Substitutions in a minibinder directed at TsaE

The target is the tRNA threonylcarbamoyladenosine biosynthesis protein TsaE from Actinomycetes.

Target sequence: MPRSTGCWSGRARSNRKGASRNRRWWVAERQERVLPTVEDTEALGRELAAGLRAGDLVVLDGPLGAGKTALTRGIAAGLGVQGRVSSPTFIIARQHRAGQRDGADPVPLVHVDAYRLSGDLDELDALDLDTDLNQAVVVVEWGRGVVEHLTDRHLRVLLSREPDSEVRTAVWEWVD

Starting sequence of the 64-residue minibinder: QPKPPFLRIPIAASMSIEQAVDHAVAEMERNGTVPPGMSREELIRQLRKMFREDHPSTIRVRNQ

Co-folded model of the target and the binder:
Amino acid sequence: MPRSTGCWSGRARSNRKGASRNRRWWVAERQERVLPTVEDTEALGRELAAGLRAGDLVVLDGPLGAGKTALTRGIAAGLGVQGRVSSPTFIIARQHRAGQRDGADPVPLVHVDAYRLSGDLDELDALDLDTDLNQAVVVVEWGRGVVEHLTDRHLRVLLSREPDSEVRTAVWEWVD
Amino acid sequence: QPKPPFLRIPIAASMSIEQAVDHAVAEMERNGTVPPGMSREELIRQLRKMFREDHPSTIRVRNQ
């Protein structure tokens, strides 16, 4: 089943006529939201978490200060993982233990900050994220262009910030 | 002499905060992954702060 949020046609399978249906991967089943406060960014993270399960990759993109870590905190809260999301700069990745999760199976979260990664495939292989994906949700800050090959599909989130404003905007979609 | 670019440090759920800090510091010192210019005291302080807020099952540290 495709993982499309806000999709008006992307989930349904057509009738048996020719086995064809209107599946249009160039049609952005993307959603957009204005995020006036950091709390709004965290609330979006909690909403996105409701559709996540082990094996899901979330790729966060956007400039410094656009709210990637706040969104990750919201995702972590929505997954019910233990602990708070913050790390010393020398920690590249850490796994948060699974906790209680209303209406879904518990799942740990692996949080990766790829800002200082070179993008070298050997470096990415050594990080071993595909092993994490066997049992966890993986969220990668700064992951665009770096980690998408790890899965057949991922949730892409682009965060942006207007100059001279505290308001953020998020655009997200599942990418197959 | 390629070194792995990351050190993976498992943290047992049974470890106290201080046990987790001591374990992580020992592993980082043994493997030469303490950030350049960071004193042992500052490393302990940053790890203790993190473990108070979060008891992760694994951390990954960039190899220097």

All structures described here are computed models, and the effects on binding are estimates that no experiment has tested.

Round 1 assesses F6Y+V61W, and the variant is predicted to underperform the starting design, which remains the template, meaning the best design so far. In the binder's first strand, Phe6 lies against target Ile92, Leu117, Glu123, Ala126 and Leu127, whereas Tyr6 reaches only Ala126 and Leu127. In the second strand, Trp61 packs against target Phe90 and Ile91, which valine only grazes. The lost packing may outweigh this gain, although the effects of the two substitutions cannot be separated.

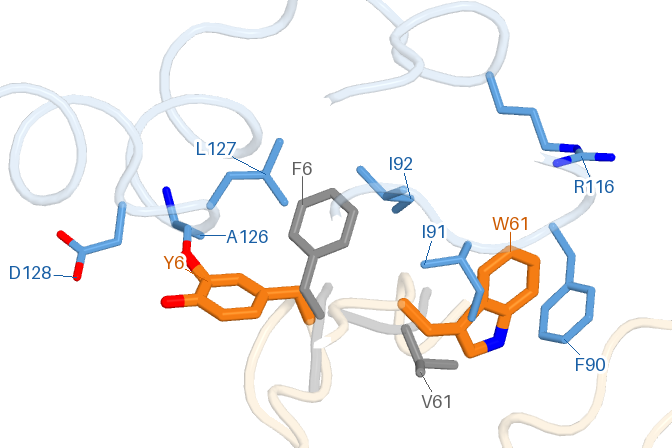
F6Y+V61W, with old side chains in gray, new ones in orange and target residues, including Phe90, Ile91, Ile92, Ala126 and Leu127, in blue. In every panel, a dashed line is a polar contact in that particular model; some don't hold up in repeat predictions, and the text doesn't count them.

Against the target, the T58Y variant of round 2 is predicted to perform better than the template. Binder Thr58, in the second strand, contributes only a backbone hydrogen bond to target Gln95. Tyrosine preserves it, lays its ring against target Ala93, Arg94, Gln95 and Asp132, and hydrogen bonds to Asp132. A broad ring with a polar tip appears to suit this surface well enough to offset the loss of the salt bridges from binder Arg8 and Arg60 to target Asp128 and Asp132, respectively. T58Y is carried forward.

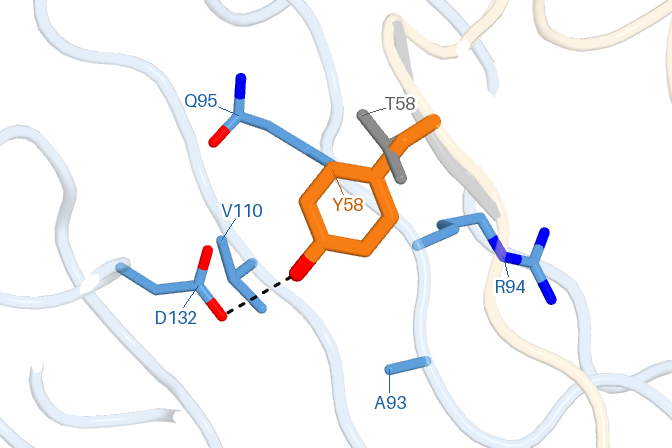
T58Y with target Ala93, Arg94, Gln95, Val110 and Asp132.

In round 3, our calculations indicate that V61R+R62L strongly disfavors complex formation. In the template's second strand, Val61 sits at the edge of target Phe90, Ile91 and Ile92, and Arg62 forms a salt bridge with target Glu123. The variant cannot be placed reliably on the target, so its contacts are unknown. Putting a charge beside nonpolar residues and removing a charge pair are both plausible costs, and neither substitution is kept.

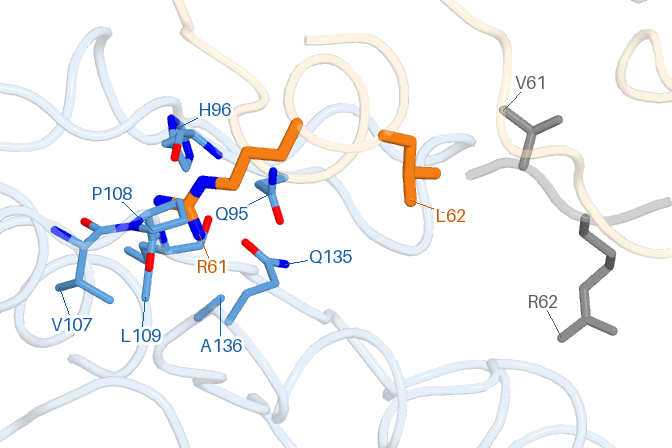
V61R+R62L laid onto the earlier design's pose, with target residues including Gln95, His96, Val107 and Leu109.

With S57Y, in round 4, predicted binding suffers severely, and the template stands. Binder Ser57, in the second strand, hydrogen bonds to target Gln95 through both backbone and side chain and rests against target Arg97. The tyrosine variant yields no dependable model of the complex. A reasonable inference is that the site has room for a short hydroxyl side chain but not for a ring.

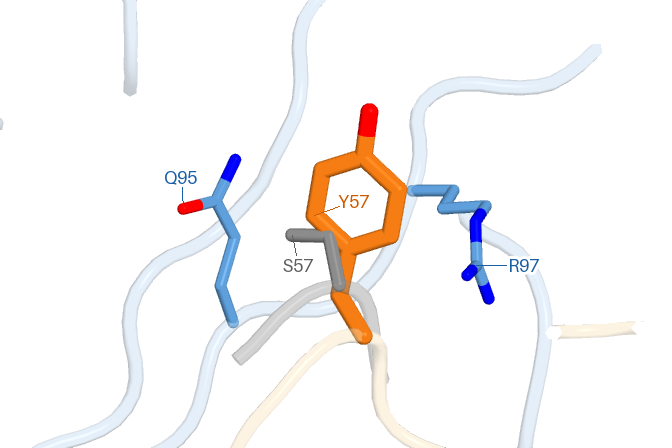
S57Y with target Gln95 and Arg97.

If the binder receives L47F, as in round 5, it is expected to bind more strongly. Position 47, in the binder's second helix, contacts target Phe90 with either side chain. Elsewhere, binder Ile59 gains contact with target Arg94, while binder Met50 and Asp54 lose their packing against target Pro88 and His96. Contact between two aromatic rings may be favorable, but the new residue acquires no additional partner. L47F joins the template.

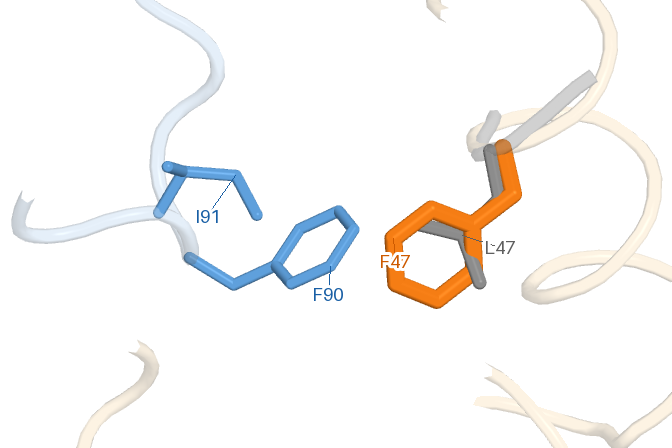
L47F with target Phe90 and Ile91.

Round 6 assesses I17T+T33A, and the binder is predicted to outperform the template. Position 17 lies in the binder's first helix and position 33 in a loop, and neither has a persistent contact with the target before or after substitution. The contacts therefore do not explain the gain, and an effect on the binder's own fold is only a conjecture. Both substitutions are carried forward, with no way to apportion the credit.

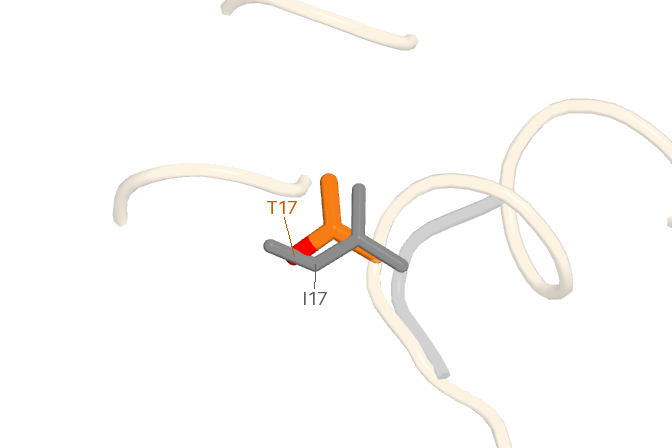
I17T, with no target residue near enough to be drawn.

The P56E+V61M variant of round 7 is predicted to perform far worse against the target than the template. Binder Pro56, in the loop before the second strand, packs against target Arg94 and hydrogen bonds through its backbone to target Arg97, while binder Val61 touches target Phe90. No trustworthy bound arrangement emerges for the variant. Proline may hold the loop in a useful shape, or methionine may fit the strand poorly, and the pair is set aside.

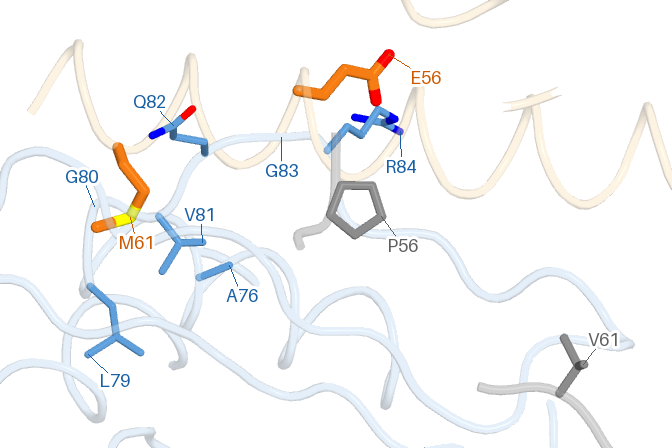
P56E+V61M laid onto the earlier design's pose, with target residues including Val81, Gln82, Gly83 and Arg84.

For round 8, the calculations indicate that H55Y+P56K strongly disfavors the complex. Binder His55 hydrogen bonds to target Arg97 through backbone and side chain, whereas Tyr55 lies against target Gly83, Arg94 and His96 and bonds to the backbone of Gln95. Binder Lys56 keeps the backbone bond to target Arg97 but lacks proline's packing against Arg94. The new contacts apparently fail to compensate for the original arrangement of the loop, though either substitution could be responsible. The template is unchanged.

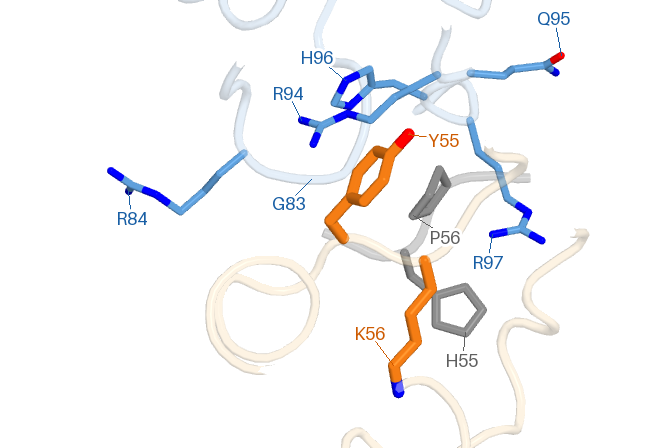
H55Y+P56K with target Gly83, Arg84 and Arg94 through Arg97.

With E53D, in round 9, predicted binding is essentially unaffected. Glu53, at the end of the binder's second helix, makes a backbone hydrogen bond and a salt bridge with target Arg84, and the shorter aspartate retains only packing. Binder Asp54 also loses its bonds to target Arg94 and His96, while binder Ala13 and Met50 gain contact with target Arg97 and Ile91. These polar links thus seem dispensable or readily compensated. The template keeps Glu53.

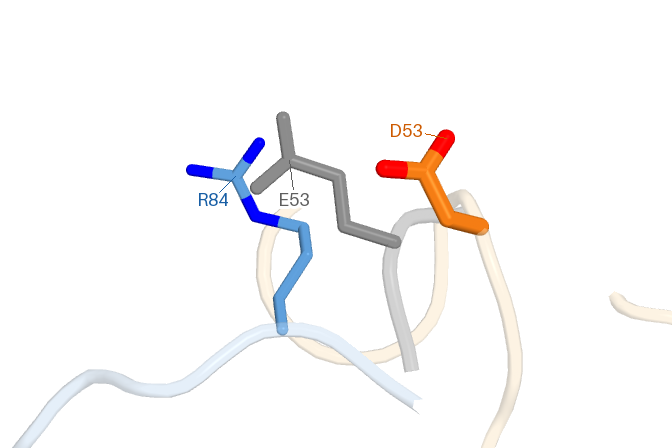
E53D with target Arg84.

If the binder carries F6Y+L43M, as in round 10, it is expected to bind less strongly. Here binder Tyr6 keeps all the packing partners of phenylalanine and adds a hydrogen bond to target Glu123. In the binder's second helix, however, Met43 loses the contact that leucine makes with target Phe90. That loss could explain the result, as could the cost of burying a hydroxyl group in a largely nonpolar site, since both variants containing Tyr6 fall behind. Neither substitution is retained.

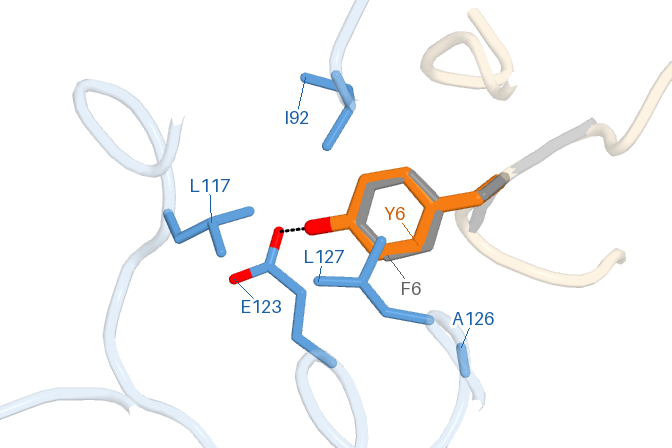
F6Y with target Ile92, Leu117, Glu123, Ala126 and Leu127.

Round 11 assesses I59E, and the binder is predicted to underperform the template by a wide margin. Ile59, in the binder's second strand, packs against target Ile91 and Arg94, whereas glutamate only brushes these residues and Ala93. No salt bridge forms despite the nearby arginine. The position probably needs nonpolar bulk, since a carboxylate shielded from water is costly without a well-placed partner. Ile59 stays.

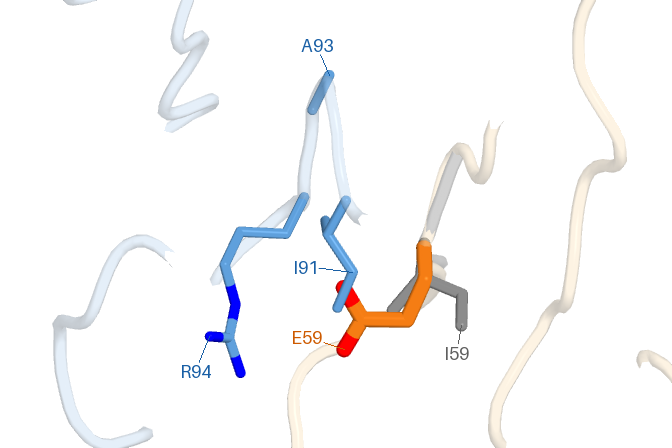
I59E with target Ile91, Ala93 and Arg94.

Against the target, the H55W variant of round 12 is predicted to perform worse than the template and is not kept. Tryptophan preserves the backbone hydrogen bond to target Arg97 but loses the one made by the histidine side chain, and binder Pro56 also loses its bond to that arginine. Both larger aromatic residues tried at position 55 give up the side-chain bond, which suggests that histidine's compact ring, able to accept a hydrogen bond, suits the site.

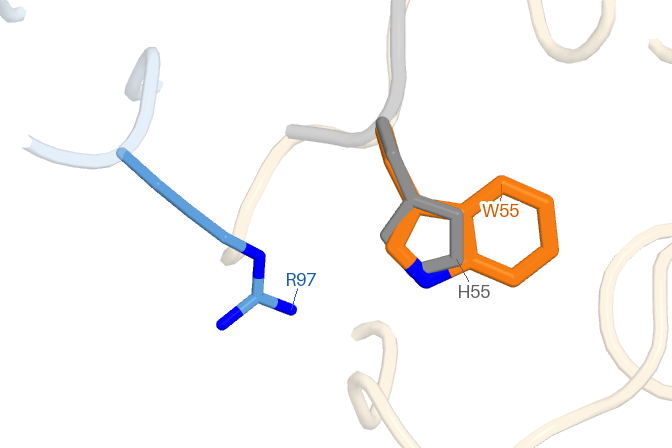
H55W with target Arg97.

In round 13, our calculations indicate that S57T is roughly neutral toward complex formation, so the template retains serine. Threonine reproduces the hydrogen bonds to target Gln95 and the packing against target Arg97, with a mixture of gains and losses elsewhere. Taken with round 4, this points to a preference for a small hydroxyl-bearing residue, with space for an extra methyl group.

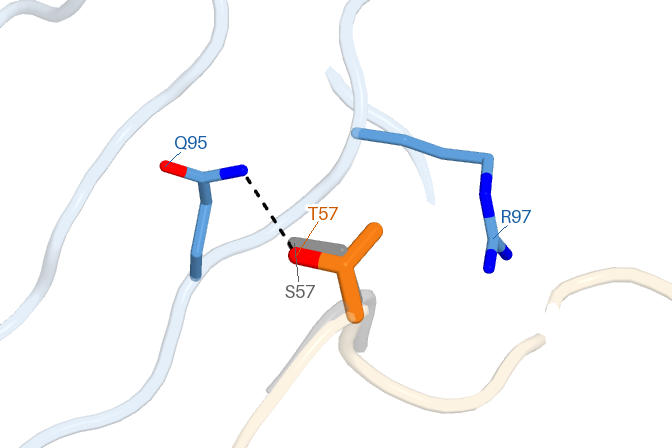
S57T with target Gln95 and Arg97.

As for F47L, in round 14, predicted binding is about the same. Leucine still contacts target Phe90, and binder Met50 gains packing against target Pro88 and Ile91. This substitution reverses round 5 without a matching loss, so the advantage of phenylalanine is uncertain or depends on the background, which now includes I17T+T33A. Phe47 remains in the template.

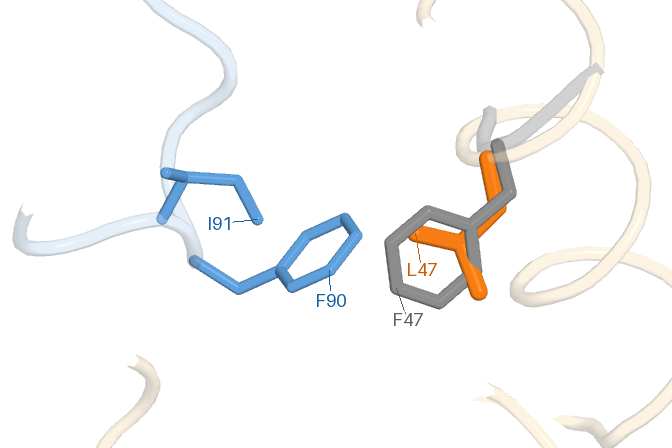
F47L with target Phe90 and Ile91.

If the binder is given Q46E, as in round 15, it is expected to bind about as strongly as before. Glutamine and glutamate both rest against target Phe90 from the binder's second helix. The contact plausibly relies on the methylene groups they share, leaving the terminal charge of little consequence. The template keeps Gln46.

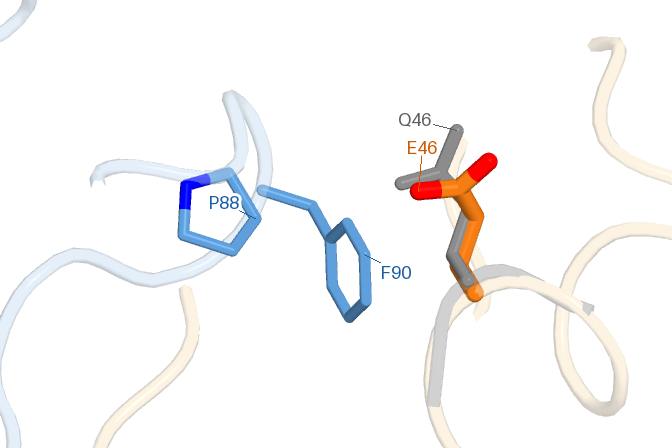
Q46E with target Pro88 and Phe90.

Round 16 assesses M50F+Y58E, and the variant is predicted to underperform the template. In the binder's second helix, Met50 packs against target Arg94, whereas Phe50 meets target Ser86 and Pro88. Binder Glu58 keeps the backbone bond to target Gln95 but loses tyrosine's packing and its hydrogen bond to target Asp132, a residue that a carboxylate might also repel. These losses offer a likely explanation, although M50F may contribute. The pair is dropped.

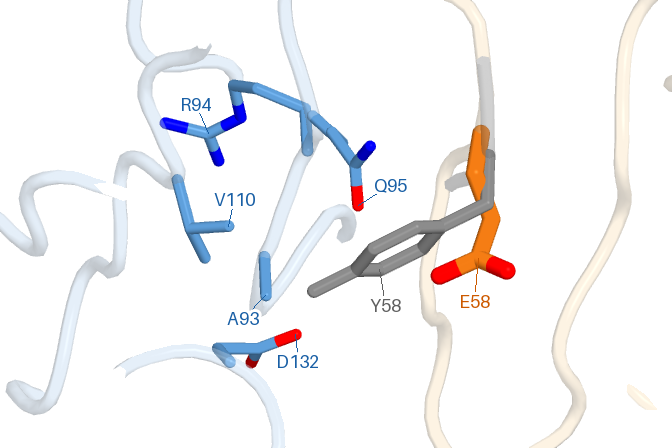
Y58E with target Ala93, Arg94, Gln95, Val110 and Asp132.

The Y58M variant of round 17 is predicted to perform worse against the target than the template. Methionine likewise retains only the backbone bond to target Gln95, without the packing against Gln95 and Asp132 or the bond to Asp132. Since threonine and methionine each fall short of tyrosine in single substitutions, the rigid ring and its hydroxyl group appear to matter at binder position 58. Tyr58 stays.

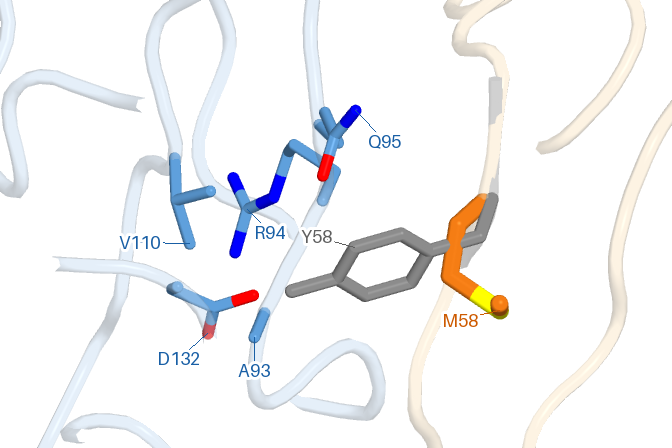
Y58M with target Ala93, Arg94, Gln95, Val110 and Asp132.

For round 18, the calculations indicate that F6R disfavors complex formation. Binder Arg6 forms a salt bridge with target Glu123 and still touches Ile92, Ala126 and Leu127, but it loses target Leu117, and binder Pro5 parts from target Ala126. As in round 10, an added polar bond to Glu123 comes with no overall gain, which suggests that this site chiefly rewards nonpolar packing. The template keeps Phe6.

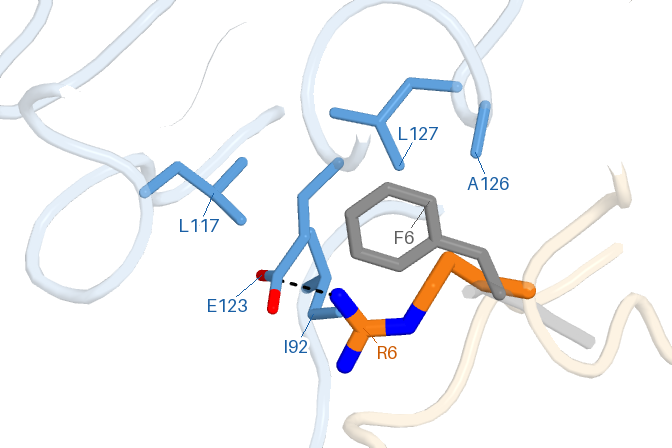
F6R with target Ile92, Leu117, Glu123, Ala126 and Leu127.

The best design overall is the template established in round 6, carrying I17T+T33A+L47F+Y58 in place of the starting residues, the last of these from T58Y. It is predicted to bind far better than the starting design, and its interface is modeled with confidence.

Final sequence: QPKPPFLRIPIAASMSTEQAVDHAVAEMERNGAVPPGMSREELIRQFRKMFREDHPSYIRVRNQ

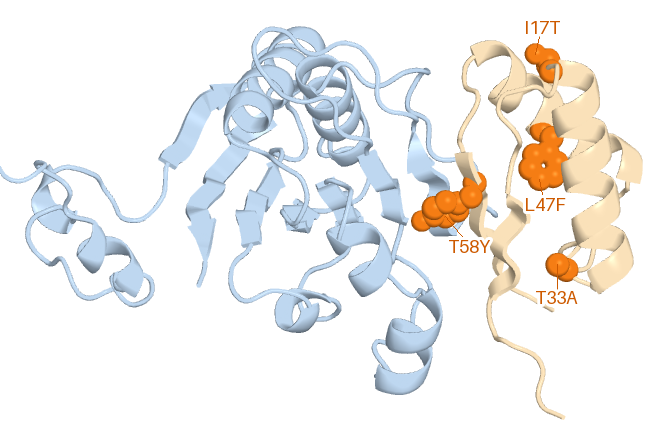
The final complex, with the target in pale blue, the binder in pale orange and the side chains that differ from the start as orange spheres.

The predictions favor a binder whose second strand pairs with the target strand from Ile92 to Gln95. Along the binder strand, they favor serine or threonine at position 57, tyrosine at 58 to reach target Asp132, and nonpolar isoleucine at 59. The best design also retains Arg60 for backbone pairing, Val61 beside target Phe90 and Arg62 opposite target Glu123, although none is varied alone. In the preceding binder loop, histidine is preferred at 55 for its bonds to target Arg97, and both paired substitutions that remove Pro56 fare much worse.

Two largely nonpolar patches complete the modeled interface. The one formed by target Ile92, Leu117, Ala126 and Leu127 favors phenylalanine at binder position 6. At the other, target Phe90 is covered by binder Met28, Pro35, Leu43 and either phenylalanine or leucine at 47. Conservative changes at binder positions 46 and 53 are tolerated. The predictions argue against charged residues at 6 and 59, bulkier rings at 55 and 57, and the loss of tyrosine at 58.